Editing a nanobody against a VapC ribonuclease

The target was a VapC toxin family PIN domain ribonuclease from a Spirochaetota bacterium, possibly just one domain of the protein.

Target sequence: MNLKYLLDTNILFEPLKATPSSSVMGQIRKKEGECGICSPVWHEILFGMQRLPSSNRKDIVRDYIERVIEPSMQILPYDNHTANIHACLRAESESIGRPLPFVGSQIAAIALVNDLILVTRNTKDFSIFKDLEVENWFLE

Starting nanobody (VHH): EVQLVESGGGLVQAGGSLRLSCAASGSILFARAVGWYRQAPGKQRVVVASINLPGSTKYSNSVKGRFTISRDNAKNTVYLQMNSLKPEDTAVYYCWLRRTRSSYYWGQGTQVTVSS

Predicted structure:
């Protein structure tokens, strides 16, 4: 649809922090409707919730995922087109001695295939991919 | 910075074929889209064909079934195979490349002239 941004896990959970970054919260609000996540990130947030012991915290996280994230975010798949690009990306990063962790490289490939800007705090890890647009919303 | 150089244009009779090439000075492997547009004298530029990163192609209605776009990522080259050429295909053909959402590059163009 009109997606422009692919958000990582840290951005998604910023609203639940004790002292959320005003910069991140402002960007999330400003970019409403233009943000998505990918299935590897969806897996990470569900795993993070499921592994919490029974508690008020777990209930808060579950409600946030079910009532805020899932209804408002398109979840982009890791499919065969992504896999084709992902293989090229990994081969390139390995050839220069800077392999990305597997999950990070999945996210990068999904951003490329879907023509999206990756939003992450960890911009240095992705800097080797000059064709990948990356933003850090923690910075003003 | 990417430079694009078109080649393969020329004069051809109606019904003939030409293959245009576009050589890029850098990798096109992750380019979001590559394509061709053309501009006839006194007219606006119109998109002819494109191919995106996943491999999906688009063609203008006037060239569907006659033109085929392809890319060779190993050679950093984009091709336009033009078959069944018509006089109305006469134009300067420009290769373009969209590296990112906002980053475009284009070449100087190659002339295609189709005589009847």
């Amino acid at each position: 649809m009109n997606l422009k941004y692919l958000l990582d896990t840290n951005i998604l959970f910023e609203p639940l922090k004790a002292t959320p970054s005003s910069s991140v919260m402002g960007q999330i609000r400003k970019k409403e409707g233009e943000c998505g996540i990918c299935s590897p990130v969806w897996h990470e947030i569900l795993f993070g919730m499921q592994r919490l012991p029974s508690s008020n915290r777990k209930d808060i996280v579950r409600d946030y995922i079910e009532r805020v994230i899932e209804p408002s975010m398109q979840i982009l798949p890791y499919d065969n087109h992504t896999a084709n690009i992902h293989a090229c990306l990994r081969a390139e990063s390995e050839s220069i001695g800077r392999p990305l962790p597997f999950v990070g490289s999945q996210i990068a490939a999904i951003a490329l295939v879907n023509d999206l800007i990756l939003v992450t705090r960890n911009t240095k890890d992705f800097s080797i991919f000059k064709d990948l647009e990356v933003e850090n919303w923690f910075l003003e | 910075e990417v430079q694009l150089v078109e080649s393969g244009g020329g004069l051809v009779q109606a019904g003939g074929s030409l293959r245009l090439s576009c050589a890029a000075s850098g990798s096109i492997l992750f380019a979001r889209a590559v394509g061709w547009y053309r501009q006839a004298p006194g007219k606006q530029r119109v998109v002819v064909a494109s191919i995106n990163l996943p491999g999906s192609t688009k063609y203008s209605n006037s060239v569907k079934g006659r033109f085929t776009i392809s890319r060779d990522n190993a050679k950093n080259t984009v091709y336009l195979q033009m078959n069944s050429l018509k006089p109305e295909d006469t134009a300067v053909y420009y290769c373009w490349l969209r590296r990112t959402r906002s980053s475009y590059y284009w070449g100087q163009g190659t002339q295609v002239t189709v005589s009847s």

The site combined a helical patch (target H81, I85, C88, L89, E92 and L112) with a mostly charged stretch beside it (target K4, D115, I117, D131 and E133). The nanobody's CDR1 and CDR2 covered the helical patch, while CDR3 lay along the charged stretch. Numbering runs sequentially along each chain, without an antibody numbering scheme.

All structures and binding effects here came from prediction, with nothing measured at the bench. A script chose the edits, applying each set to the best design so far, the current lead. Edited positions always belong to the binder.

1. F30Y. In CDR1, F30 lay against target I85, C88, L89, E92 and D131. The predicted call was enhanced binding, and this became the current lead. Tyrosine kept those contacts and added a hydrogen bond to E92. Its ring probably preserved the hydrophobic fit while its hydroxyl served the acidic edge of the patch.

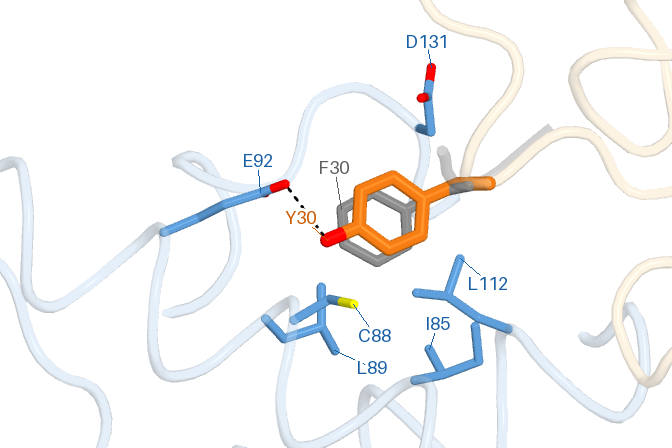
F30Y beside target I85, C88, L89, E92 and D131, with the old side chain gray, the new one orange and target residues blue. Each close-up shows one of several predicted models, with close polar atoms joined by dashes; the text counts only contacts that most of the models share.

2. P54W+R101F+S102Y. P54 in CDR2 touched target H81 and V113. In CDR3, R101 lay along target K4, D115, I117 and E133, with a salt bridge to D115, and S102 hydrogen-bonded to E133. The computed binding outlook was strongly negative, so the current lead stayed. No reliable pose emerged. Bulky aromatics may have suited the charged stretch poorly, but the edits' effects could not be separated.

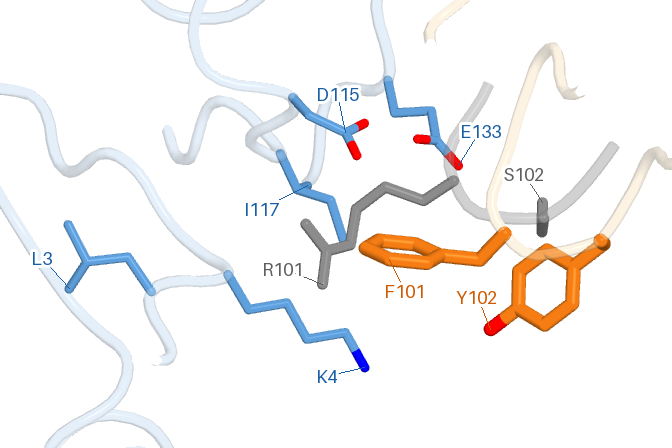
R101F+S102Y overlaid on the earlier pose, near target K4, D115, I117 and E133.

3. G55E. G55 in CDR2 had no consistent contact with the target. The sequence containing G55E was predicted to bind far more loosely and was dropped. It could not be placed with confidence, and the contacts did not explain why.

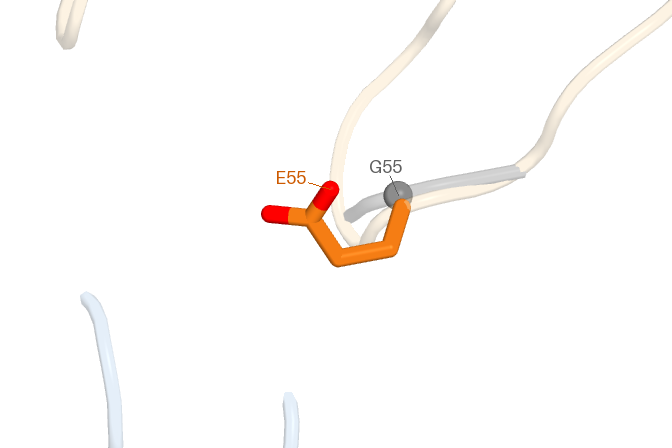
G55E overlaid on the earlier pose, with no target residue close enough to draw.

4. L53I. L53 in CDR2 rested on target I85 and L112. Predicted binding resembled that of the current lead, which was kept. Isoleucine touched I85 and V113 instead. Elsewhere, binder L29 gained contact with I85, while P54 lost its backbone hydrogen bond to target H81 and R101 its packing against D115. This hydrophobic spot seemed to accept either isomer.

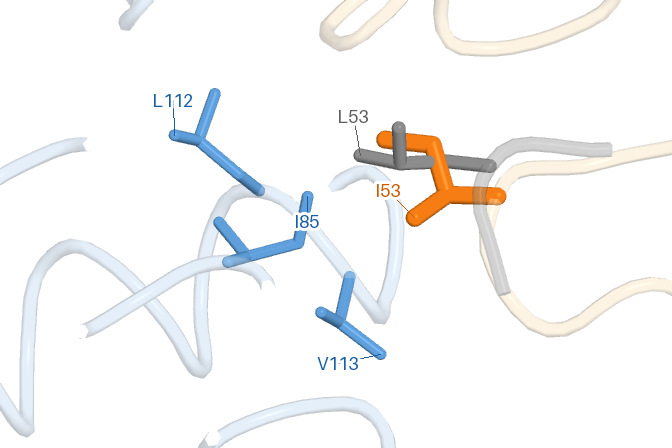
L53I beside target I85, L112 and V113.

5. L29R. L29 in CDR1 leaned on target C88. The binder bearing L29R was predicted to underperform the current lead badly and was set aside. Arginine formed a salt bridge with target E92, but the nanobody sat in a different pose. The new charge pair apparently did not make up for that rearrangement.

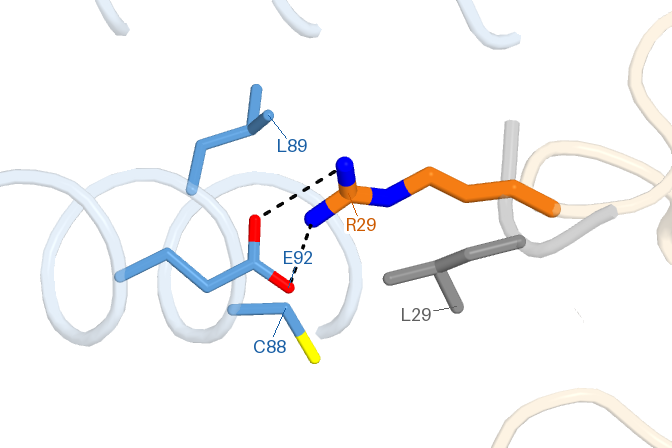
L29R with target C88, L89 and E92.

6. Y30E+R32N+R99G. Y30 covered the helical patch, R32 in CDR1 formed a salt bridge with target D115, and R99 in CDR3 formed one with target D131. The prediction called for sharply reduced binding, so none was kept. The pose was unresolved. Removing a ring and positive charges while adding an acid near target E92 plausibly cost both packing and electrostatic attraction.

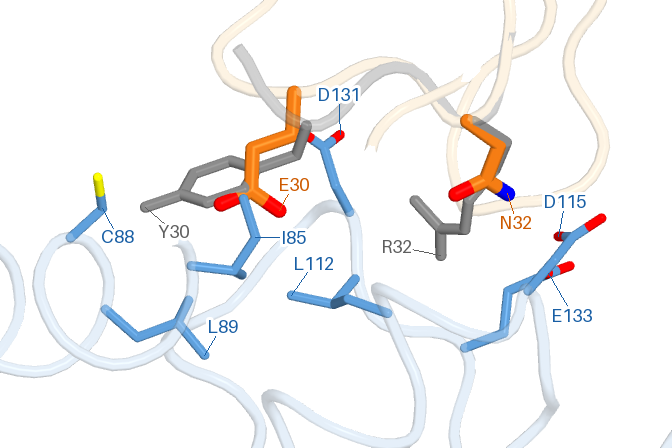
Y30E+R32N overlaid on the earlier pose, near target I85, C88, L89, D115 and D131.

7. L29N+L53S+R101K. The leucines touched target C88, I85 and L112, while R101 reached K4, D115, I117 and E133. The modelled outlook was very unfavorable, and the current lead held. There was no dependable pose. Small polar residues probably covered the hydrophobic patch poorly, and lysine's own effect could not be judged in their company.

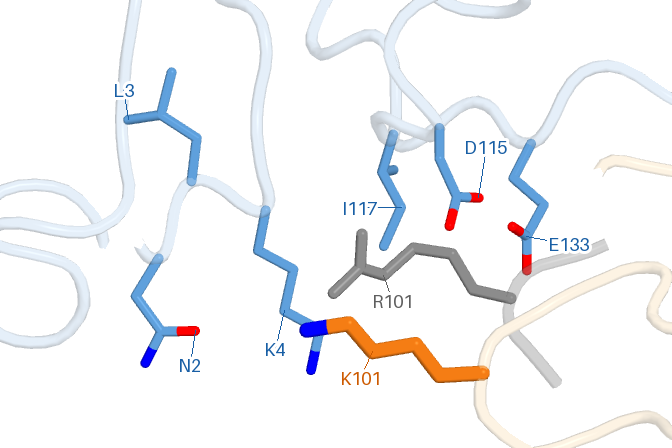
R101K overlaid on the earlier pose, near target K4, D115, I117 and E133.

8. A33E+L53I+P54R. A33 in CDR1 made no steady contact, L53 touched target I85 and L112, and P54 met H81 and V113. This sequence was predicted to bind more tightly and became the current lead. R54 still touched H81 and V113, and added a salt bridge to target D79 and a hydrogen bond to N114. I53 lay against I85 and V113, while E33 had no lasting target contact. Arginine's reach made it a plausible contributor, though no variant isolated it.

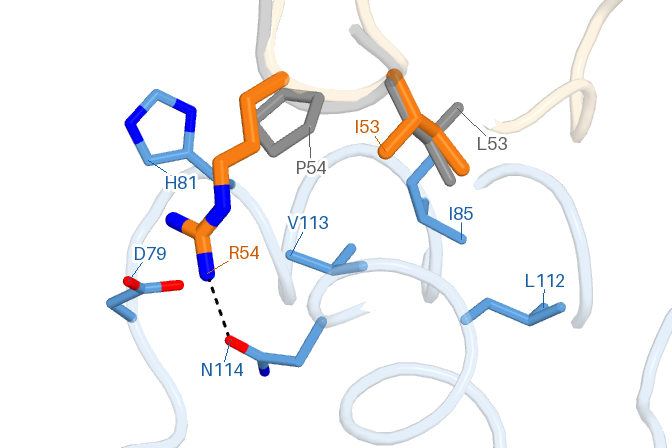
P54R+L53I among target D79, H81, I85, L112, V113 and N114.

9. T100I. T100 in CDR3 sat against target E133. Predicted binding trailed far behind the current lead, and threonine stayed. No trustworthy pose was found. A larger, wholly nonpolar side chain may have been a poor neighbor for that carboxylate.

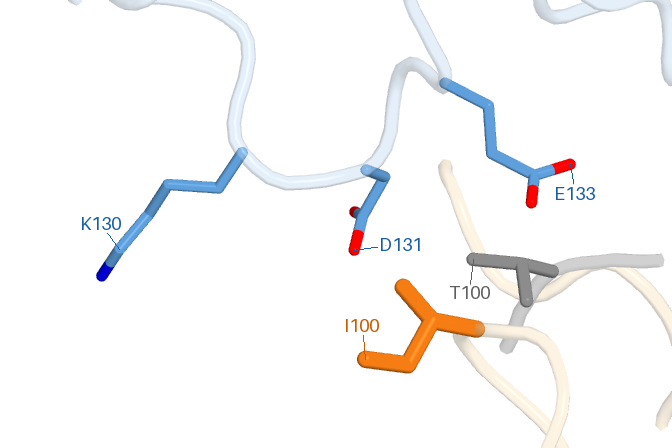
T100I near target K130, D131 and E133.

10. G55E, now on the lead carrying A33E+L53I+P54R. G55 still had no regular target contact. The variant was predicted to perform like the current lead and was not adopted. E55 also stayed clear of the target, while binder R99 gained a hydrogen bond to the backbone of target K130. The contrast with round 3 suggested that tolerance depended on the surrounding sequence.

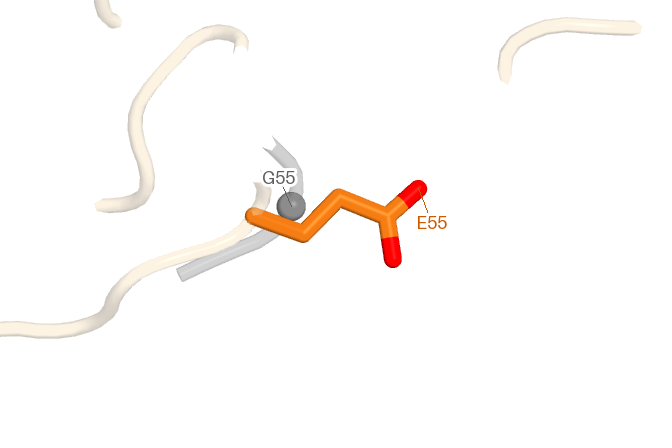
G55E, with no target residue near enough to show.

11. L29F+R54T+R101F. L29 touched target C88, R54 engaged D79, H81, V113 and N114, and R101 lay on K4 and I117 while hydrogen-bonding to the D115 backbone and E133. The predicted call was much weaker binding, leaving the current lead in place. The complex could not be modelled confidently. Losing both arginines near acidic residues was a possible cause, with L29F's share unknown.

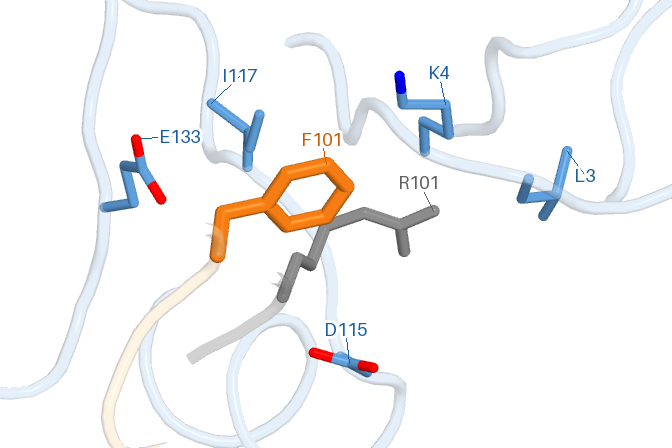
R101F near target K4, D115, I117 and E133.

12. L29R, this time on the lead from round 8. L29 still rested on target C88. The computed binding outlook was positive, making this the current lead. R29 kept the C88 contact while forming a salt bridge with E92, and binder R32 gained contact with target L112. Unlike in round 5, arginine supplied both packing and charge, perhaps because the intervening edits had steadied the pose.

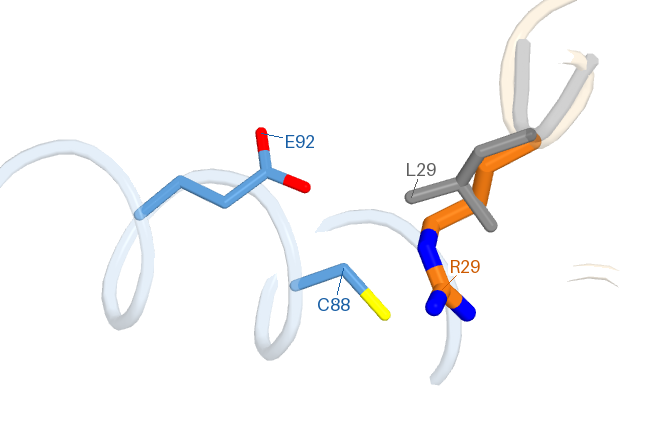
L29R beside target C88 and E92.

13. I53V. In the current lead, I53 touched target I85, L112 and V113. The sequence containing I53V was expected to bind more loosely, so isoleucine stayed. Valine kept I85 and V113 but no longer reached L112. Being a carbon smaller than leucine or isoleucine, it probably filled the space less well.

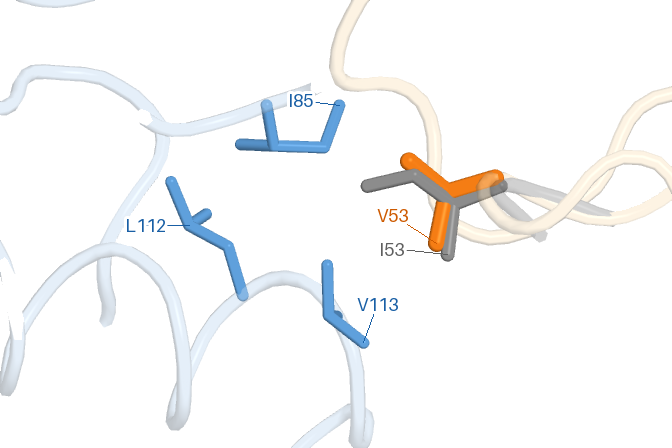
I53V beside target I85, L112 and V113.

14. R54T+R98H+R101L. R54 formed a salt bridge with target D79, R98 in CDR3 formed one with D115, and R101 lay over K4, D115 and I117. Modelled binding fell far short of the current lead, and the edits were discarded. No convincing pose remained. Stripping so much positive charge from opposite an acidic surface was a likely reason.

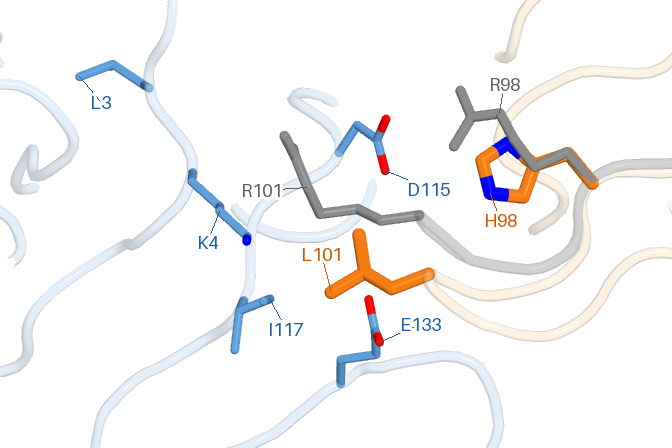
R101L+R98H overlaid on the earlier pose, near target K4, D115, I117 and E133.

15. Y30V+R54N+R101L. Y30 covered the helical patch and hydrogen-bonded to target E92 and the L89 backbone. R54 paired with target D79, and R101 touched K4, D115 and I117. This binder was predicted to underperform by a wide margin and was not retained. Its placement was uncertain. Shorter side chains presumably gave up contacts across the site, though no single edit could be blamed.

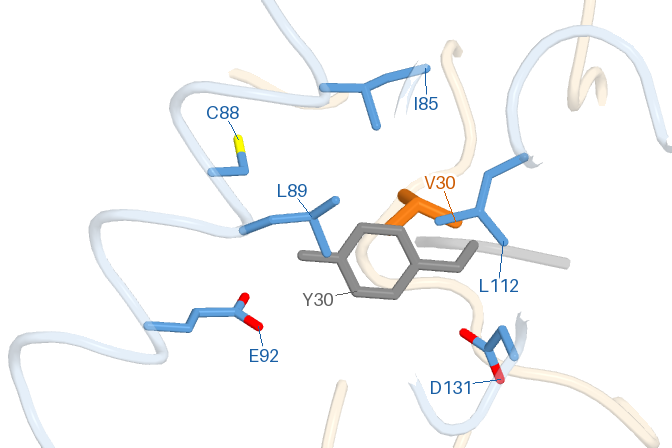
Y30V near target I85, C88, L89, E92 and D131.

16. R101Y. R101 packed against target K4, D115 and I117, hydrogen-bonded to the D115 backbone, and bonded to E133 through its own backbone. The predicted call was greatly reduced binding, so the current lead stood. No reliable pose emerged. This edit isolated position 101 and suggested that a rigid ring could not replace arginine's flexible stem and charged tip.

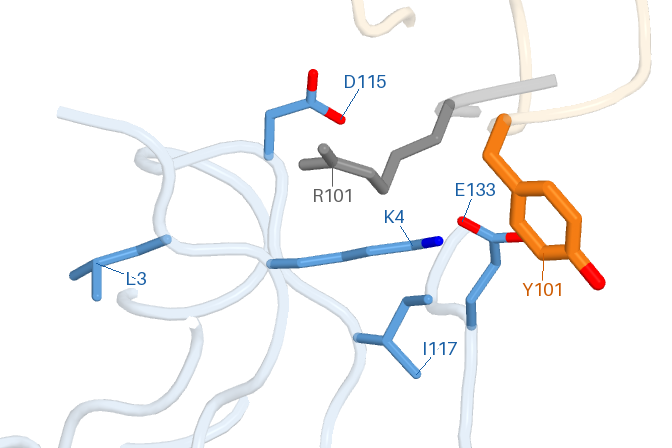
R101Y overlaid on the earlier pose, near target K4, D115, I117 and E133.

The best design overall came from round 12 and carried L29R+F30Y+A33E+L53I+P54R. It had a confidently modelled interface and was predicted to bind far better than the starting nanobody.

Final sequence: EVQLVESGGGLVQAGGSLRLSCAASGSIRYAREVGWYRQAPGKQRVVVASINIRGSTKYSNSVKGRFTISRDNAKNTVYLQMNSLKPEDTAVYYCWLRRTRSSYYWGQGTQVTVSS

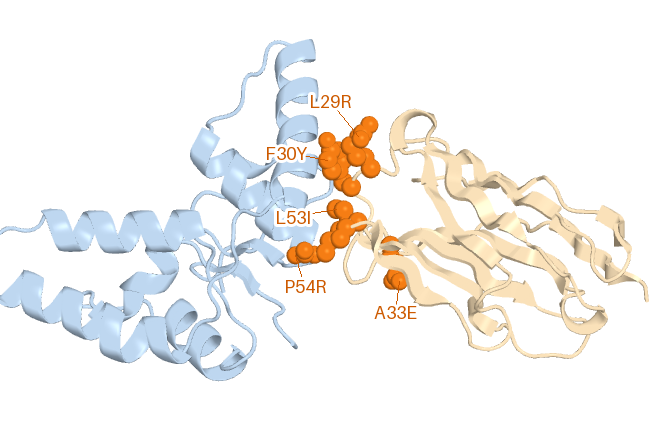
The whole final complex, with the target pale blue, the binder pale orange and side chains that differ from the start as orange spheres.

For this target, the predictions favored hydrophobic packing on the helical patch, surrounded by arginines reaching acidic residues. On the binder, that meant tyrosine at 30 to cover target I85, C88 and L89 and bond to E92, and isoleucine or leucine at 53. Arginine at 29 paired with target E92, but helped only once A33E+L53I+P54R was present. Arginine at 54 reached target D79, those at 32 and 98 met D115, and the one at 99 met D131, although none of these was tested alone. CDR3 also favored threonine at 100 and arginine at 101, and every variant replacing R101 fared far worse in prediction. The predictions argued against valine at 53, isoleucine at 100, tyrosine at 101 and combinations that removed interface arginines, and they offered no gain from glutamate at 55.